Designing a minibinder for an archaeal ribonuclease HI

The target is ribonuclease HI from Archaea: MKLFIYTDGGSRGNPGPAAFALVITDEAGKVIREYGRYLGKMTNNEAEYSGAIAALKEAEDLGATEVEVISDSEVLVRQVNGQYRCRASNLQPFLSDLRERMGRFKQVTFRNVRREHPMVARADELLNREQDIMRSLQPHGRPNP

The starting binder is: GPRRFLLPVTEADWRRMSSGEQIAVVKRFVAENPAAAARLRRLMEAGNPGFATKPRRDPDDPGAPPVMQLELFDTRDLR

In silico complex, binder last:
Amino acid sequence: MKLFIYTDGGSRGNPGPAAFALVITDEAGKVIREYGRYLGKMTNNEAEYSGAIAALKEAEDLGATEVEVISDSEVLVRQVNGQYRCRASNLQPFLSDLRERMGRFKQVTFRNVRREHPMVARADELLNREQDIMRSLQPHGRPNP
Amino acid sequence: GPRRFLLPVTEADWRRMSSGEQIAVVKRFVAENPAAAARLRRLMEAGNPGFATKPRRDPDDPGAPPVMQLELFDTRDLR
């Protein structure tokens, strides 16, 4: 079984309140699972990596043997593919975890697409929704700019 | 106390809601559920409030539509 997982991760500030979102489809493009997750304070790239790690956890839970992870993060995709060196000490544990999880599948590929891609835009909406829900639950409103 | 709570909405209904409607559902749920309110308060006081809304299948009725689950977690327990 092959899954397509569209991921988006980001923070409001860098670092700042961070979240990711996933949209998981089958080969026909049917959405099987989608959700967002608030992460607390992280950098943009830490949030992107967190989404990719969660994508592989979901794929394993769904019994996938092949996974394509689709992201608008050039840094994430190129570092995972070995095209960019990951020199940031805060990202190295994330990359290590991600590569270990990739090894559990018959095949995992990462593809970079523009942020306007419909499924990435859908993930962005879920991400922002989680951020907005969490912000509305805080007694002091939102973090300072 | 529990970290996961079933919201009174299906995944299908949730996906049709606006952001404002989704916010209202979660805010009302927390306001009306003392365990959820207490857990959120503890996490906020600790400075580590983690949050997710994710569909959950009933393991005892796999044919039932998935219902949205609210997870409140310590952000230090990520992954």

All structures and binding outcomes here are computed predictions, with no experimental measurements behind them.

The binder's Ile23, in helix 2, rests against the target's Asp132 and Ile133. What does Ile23His do?

Result: The change is predicted to diminish binding, so the starting design remains the parent, the best design so far. His23 touches the same residues, but its polar ring probably suits the hydrophobic Ile133 less well than isoleucine does.

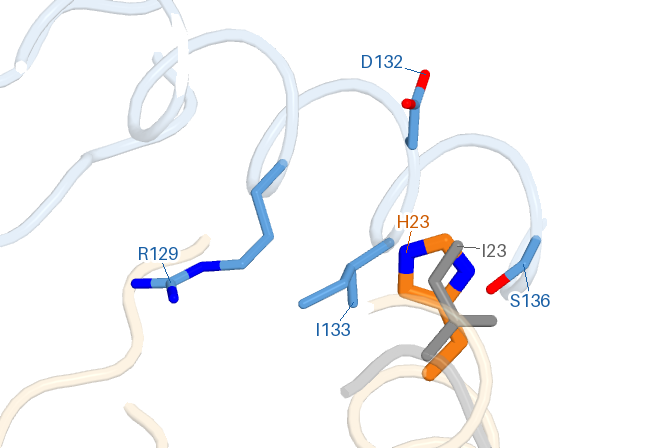
Ile23His is shown with the old side chain in gray, the new one in orange, and target residues Arg129, Asp132, Ile133 and Ser136 in blue. The close-ups each come from a single predicted structure, whose polar contacts are dashed; a bond that most other predictions lack is treated as absent in the text.

In the binder's strand 3, Glu71 forms a salt bridge with the target's Arg37, and Phe73 leans on the same arginine. How do Glu71Gln and Phe73Tyr fare together?

Result: Predicted binding is about the same, and the parent stays. Gln71 only grazes Arg37, while Tyr73 lies against it and hydrogen bonds to both it and the backbone of the target's Tyr38. The new bonds may offset the lost salt bridge.

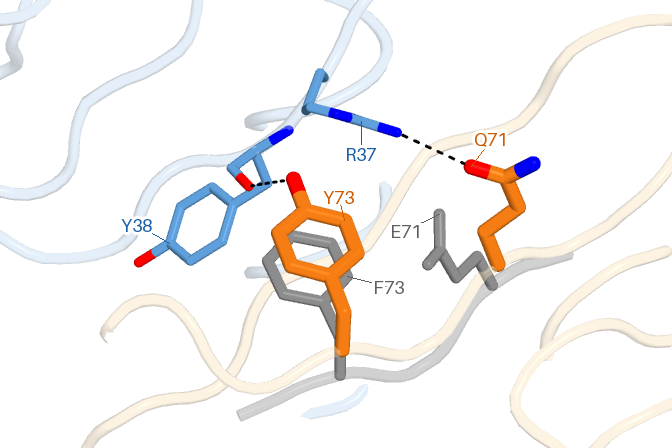
Glu71Gln and Phe73Tyr appear beside target residues Arg37 and Tyr38.

The binder's Phe51, in strand 2, makes a backbone-to-backbone hydrogen bond with the target's Tyr38 and sets its ring among Tyr38, Glu130, Ile133 and Met134. What follows from Phe51Glu?

Result: This is predicted to diminish binding greatly, and the parent is kept. The variant has no reliable bound arrangement. Burying a negative charge in a largely hydrophobic pocket, next to Glu130, is probably too costly.

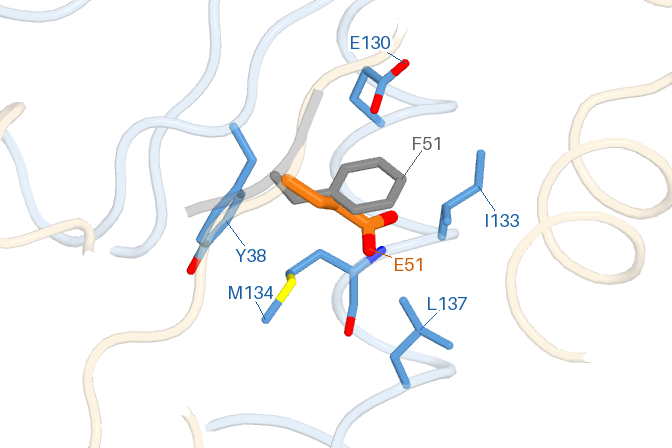
Phe51Glu is laid onto the parent's pose among target residues Tyr38, Glu130, Ile133 and Met134.

Next door in strand 2, the binder's Gly50 just brushes the target's Tyr38. How does Gly50Tyr compare?

Result: Diminished binding is predicted, so glycine stays. Tyr50 hydrogen bonds to the target's Arg37 and lies against Arg37 and Leu39. However, the binder's Phe73 and Thr75 lose their respective contacts with those residues, and its Met44 leaves the target's Leu137. The ring seems to displace existing contacts in making its own.

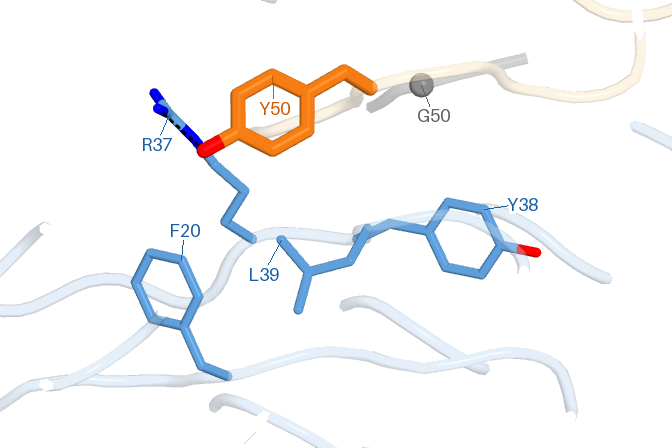
Gly50Tyr is drawn with target residues Phe20, Arg37, Tyr38 and Leu39.

From helix 3, the binder's Leu40 meets the target's Leu137. What is the effect of Leu40Val?

Result: Valine is predicted to diminish binding and is not kept. It makes no lasting target contact, probably because it is too short, and Leu137 trades its contact with the binder's Val26 for one with Val30. Hydrophobic character apparently needs enough reach here.

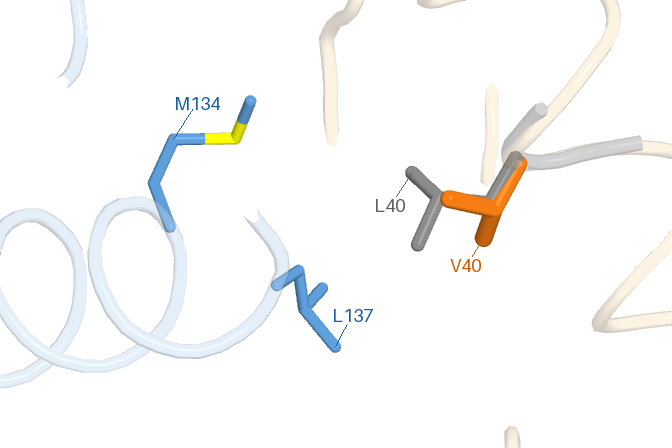
Leu40Val is shown near target residues Met134 and Leu137.

Also in helix 3, the binder's Arg39 has no stable target contact, while Met44 touches the target's Leu137 and Gln138. What happens with Arg39Tyr plus Met44Leu?

Result: The pair is predicted to boost binding, and this variant becomes the parent. Tyr39 also lacks a stable partner, and Leu44 retains only Gln138. The binder's Val30 gains the target's Leu137, while its Trp14 loses the target's Ile133. These contacts do not explain the gain, and neither change can be credited alone.

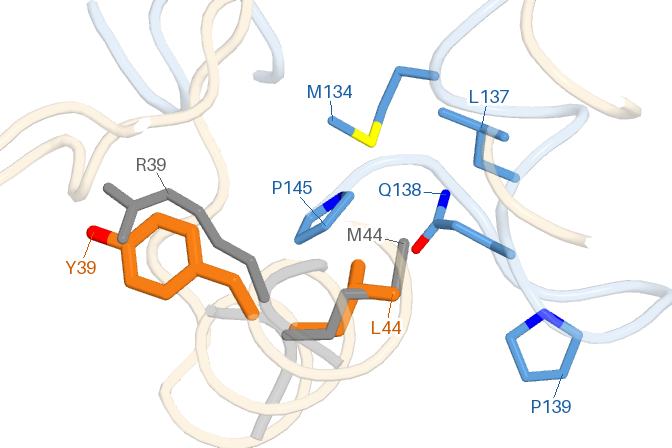
Arg39Tyr and Met44Leu appear with target residues Met134, Leu137, Gln138 and Pro145.

Back in strand 3, the binder's Phe73 still lies against the target's Arg37. Where does Phe73Val lead?

Result: A boost in binding is predicted, and Val73 joins the parent. Valine scarcely reaches Arg37, but the binder's Leu78 now settles against that arginine, and its Lys54 comes near despite the shared charge. Removing the ring may let the neighboring loop fit more closely.

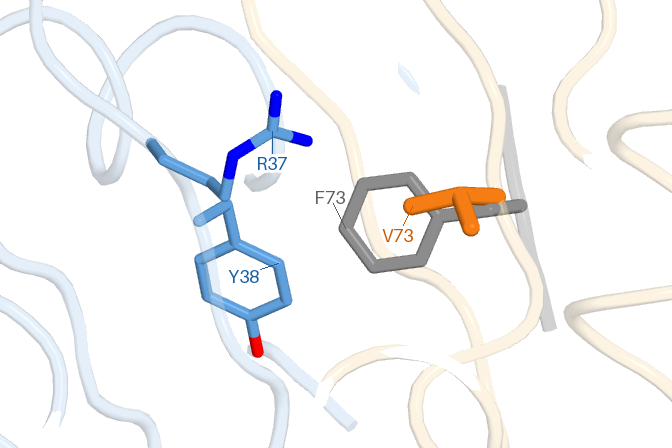
Phe73Val is drawn beside target residues Arg37 and Tyr38.

The binder's Gln22, in helix 2, lies along the target's Arg129 and hydrogen bonds to it, while its loop residue Thr75 touches the target's Leu39. What do Gln22Leu and Thr75Lys do together?

Result: They are predicted to diminish binding, and both are dropped. Leu22 still touches Arg129 without the hydrogen bond, and Lys75 exchanges Leu39 for a hydrogen bond to the target's Lys41 backbone. The binder's Val26, Lys27 and Leu44 gain the target's Leu137, Ser136 and Met134, respectively. The lost interactions may outweigh these additions, though either change could be responsible.

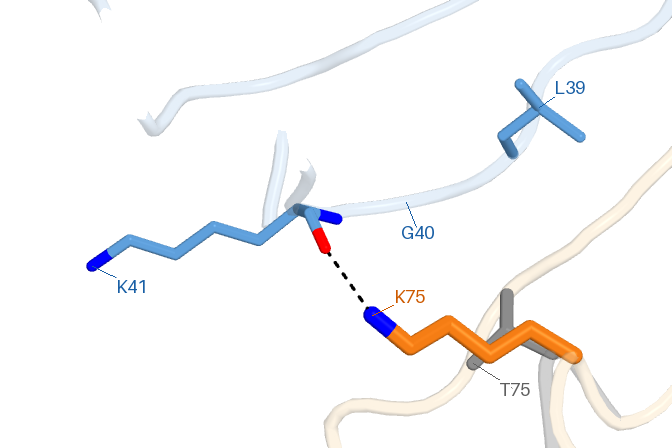
Thr75Lys is shown with target residues Leu39, Gly40 and Lys41.

The binder's Ser19, in helix 2, has no consistent partner on the target. How does Ser19Met fare?

Result: Methionine is predicted to boost binding and is carried forward. It reaches Glu125, Leu126 and Arg129 on a target helix, although the binder's Arg15 loses its salt bridge with the target's Glu34. The long side chain probably helps by covering the leucine and the hydrocarbon stems of its charged neighbors.

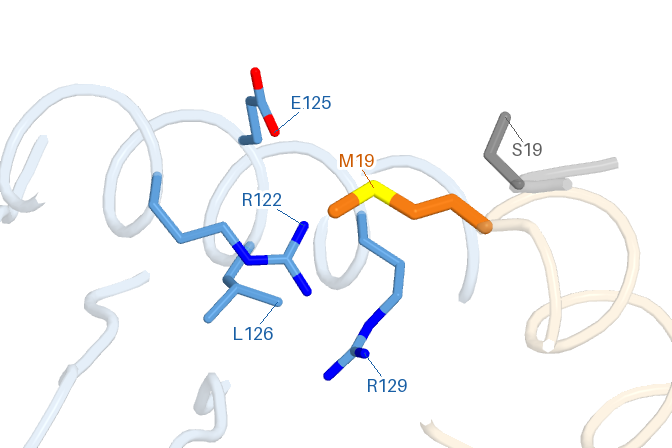
Ser19Met appears with target residues Arg122, Glu125, Leu126 and Arg129.

In the binder's terminal loop, Arg79 hydrogen bonds to the backbone of the target's Lys41. What comes of Arg79His?

Result: Binding is predicted to stay about level, and the parent keeps arginine. His79 gives up the hydrogen bond and rests on the target's Phe94, perhaps an even trade.

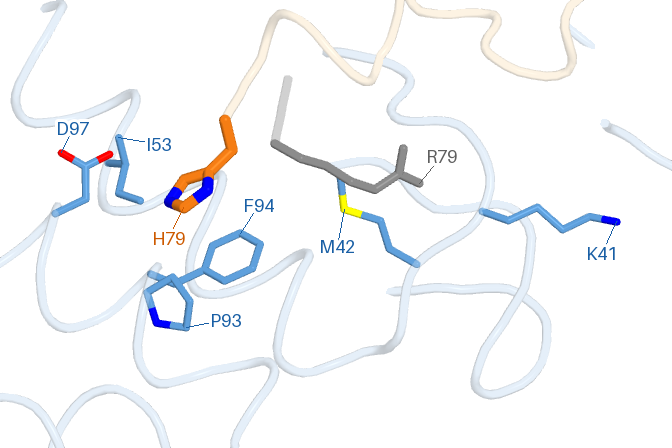
Arg79His is drawn near target residues Lys41, Met42, Pro93 and Phe94.

The binder's Phe51 still bonds to the backbone of the target's Tyr38 and nestles among Tyr38, Glu130, Ile133 and Met134. What about Phe51Ile?

Result: The change is predicted to diminish binding, leaving the parent in place. The backbone bond survives, but the side chain meets only Met134. Isoleucine is hydrophobic, yet it seems unable to span the pocket as the flat ring does.

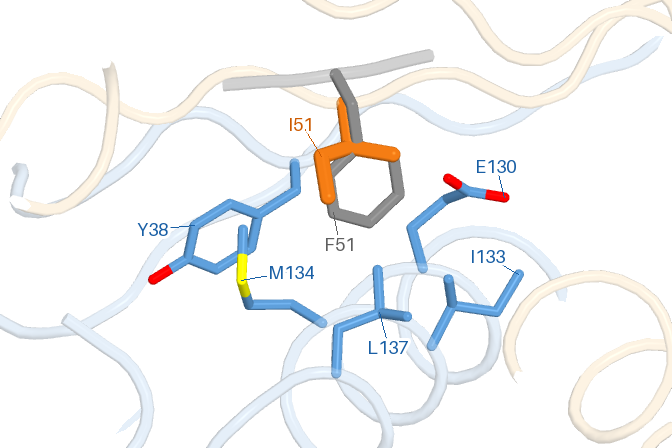
Phe51Ile is shown among target residues Tyr38, Glu130, Ile133 and Met134.

The binder's Leu44 now touches the target's Pro145. Its Lys54, in strand 2, lies on the target's Tyr35, near the like-charged Arg37, and forms a salt bridge with Glu58. How do Leu44Phe and Lys54Glu fare as a pair?

Result: Sharply diminished binding is predicted, and neither is kept. Phe44 contacts the target's Met134, Leu137, Gln138 and Pro139, while both it and the binder's Pro49 lose Pro145. Glu54 keeps Tyr35 and switches its salt bridge to Arg37, and the binder's Arg15 regains the target's Glu34. Placing an acid near Glu58 may be costly, as may losing Pro145, but the effects cannot be separated.

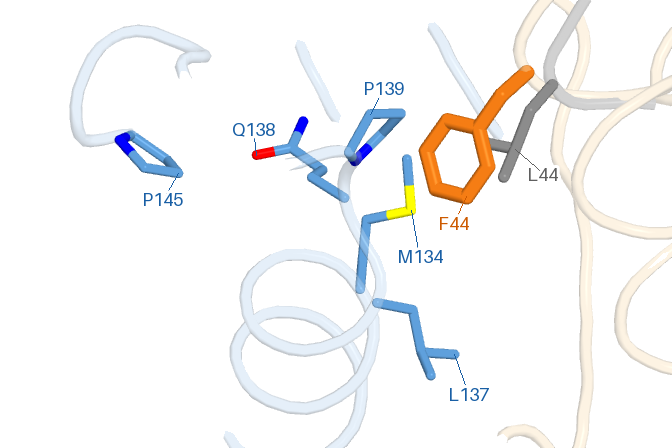
Leu44Phe appears with target residues Met134, Leu137, Gln138, Pro139 and Pro145.

In strand 2, the binder's Pro49 sits against the target's Pro145. What does Pro49Met bring?

Result: It is predicted to diminish binding, so proline remains. Met49 touches the target's Met134 instead, and the binder's Thr75 loses the target's Leu39. Proline's rigidity may help position the strand that carries Phe51.

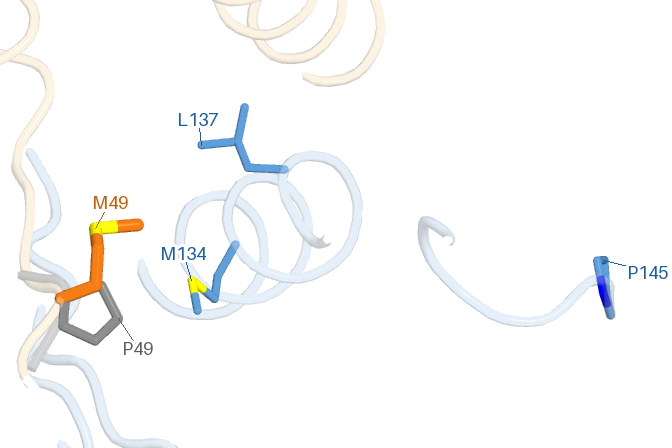
Pro49Met is drawn with target residues Met134, Leu137 and Pro145.

The binder's Phe51 occupies its pocket beside the target's Tyr38, and its neighbor Ala52 touches the target's Arg37. What happens with Phe51Trp and Ala52Ser?

Result: Together they are predicted to diminish binding greatly, and the parent stands. Trp51 keeps the old contacts, reaches the target's Leu137 and hydrogen bonds to Glu130, while Ser52 still meets Arg37. The contacts do not account for the loss. The larger ring may strain the fit, or the serine hydroxyl may be poorly accommodated.

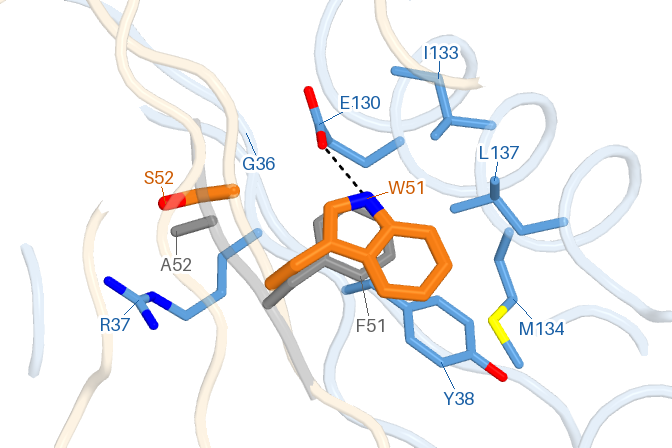
Phe51Trp and Ala52Ser are shown with target residues Arg37, Tyr38, Glu130, Ile133, Met134 and Leu137.

Around the binder's Phe51, the target offers the acidic Glu130 as well as Tyr38, Ile133 and Met134. How does Phe51Lys compare?

Result: Lysine is predicted to diminish binding severely and is set aside. The variant cannot be placed on the target with confidence. As with glutamate, the likely problem is replacing a buried ring with a charge, even with Glu130 nearby as a possible partner.

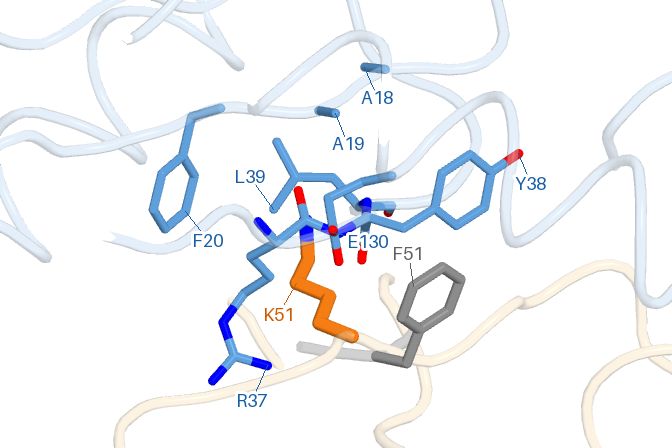
Phe51Lys is laid onto the parent's pose near target residues Phe20, Arg37, Tyr38, Leu39 and Glu130.

The binder's Glu11, in helix 1, makes no sustained contact with the target. What does Glu11Asp do?

Result: Predicted binding is essentially unchanged, and the parent is retained. Asp11 likewise finds no partner, so shortening this acid probably matters little to the interface.

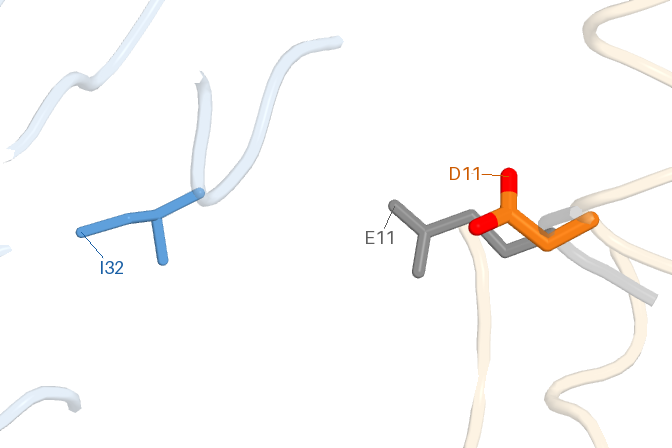
Glu11Asp is drawn with target residue Ile32.

The best design overall carries Ser19Met, Arg39Tyr, Met44Leu and Phe73Val. Together these are predicted to boost binding greatly over the start, with a confidently modelled interface.

Its sequence is: GPRRFLLPVTEADWRRMSMGEQIAVVKRFVAENPAAAAYLRRLLEAGNPGFATKPRRDPDDPGAPPVMQLELVDTRDLR

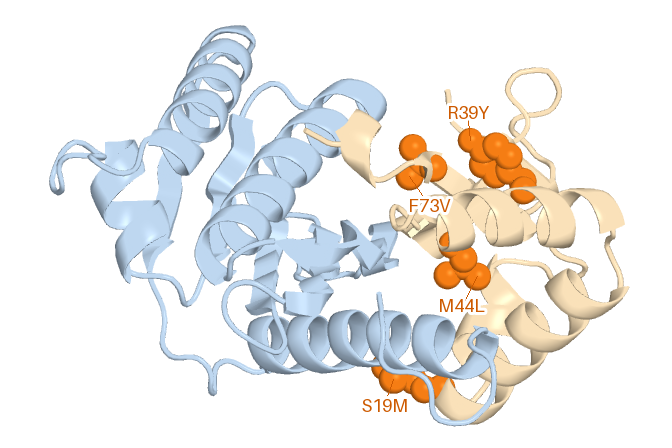
The whole final complex shows the target in pale blue and the binder in pale orange, with side chains that differ from the start as orange spheres.

For this target, the predictions favor a binder strand that pairs with the backbone of the target's Tyr38 and places phenylalanine at binder position 51 among the target's Tyr38, Glu130, Ile133 and Met134. Either charge is strongly disfavored there, and isoleucine appears too small. Nearby, they favor keeping the binder's Pro49 and Gly50. They also argue against Phe51Trp with Ala52Ser, and against Leu44Phe with Lys54Glu, though only as pairs.

Along the target helix from Glu125 to Leu137, the predictions favor hydrophobic binder side chains with enough reach: Met19, Ile23 and Leu40, accompanied by Val26 and Val30. The best design also has hydrogen bonds from its Gln22 and Thr53 to that helix, a salt bridge from its Lys54 to the target's Glu58, and Tyr39 and Leu44 together. Beside the target's Arg37, valine is preferred to a ring at binder position 73. Extra bulk is best avoided where it displaces existing contacts, since new contacts alone do not ensure stronger predicted binding.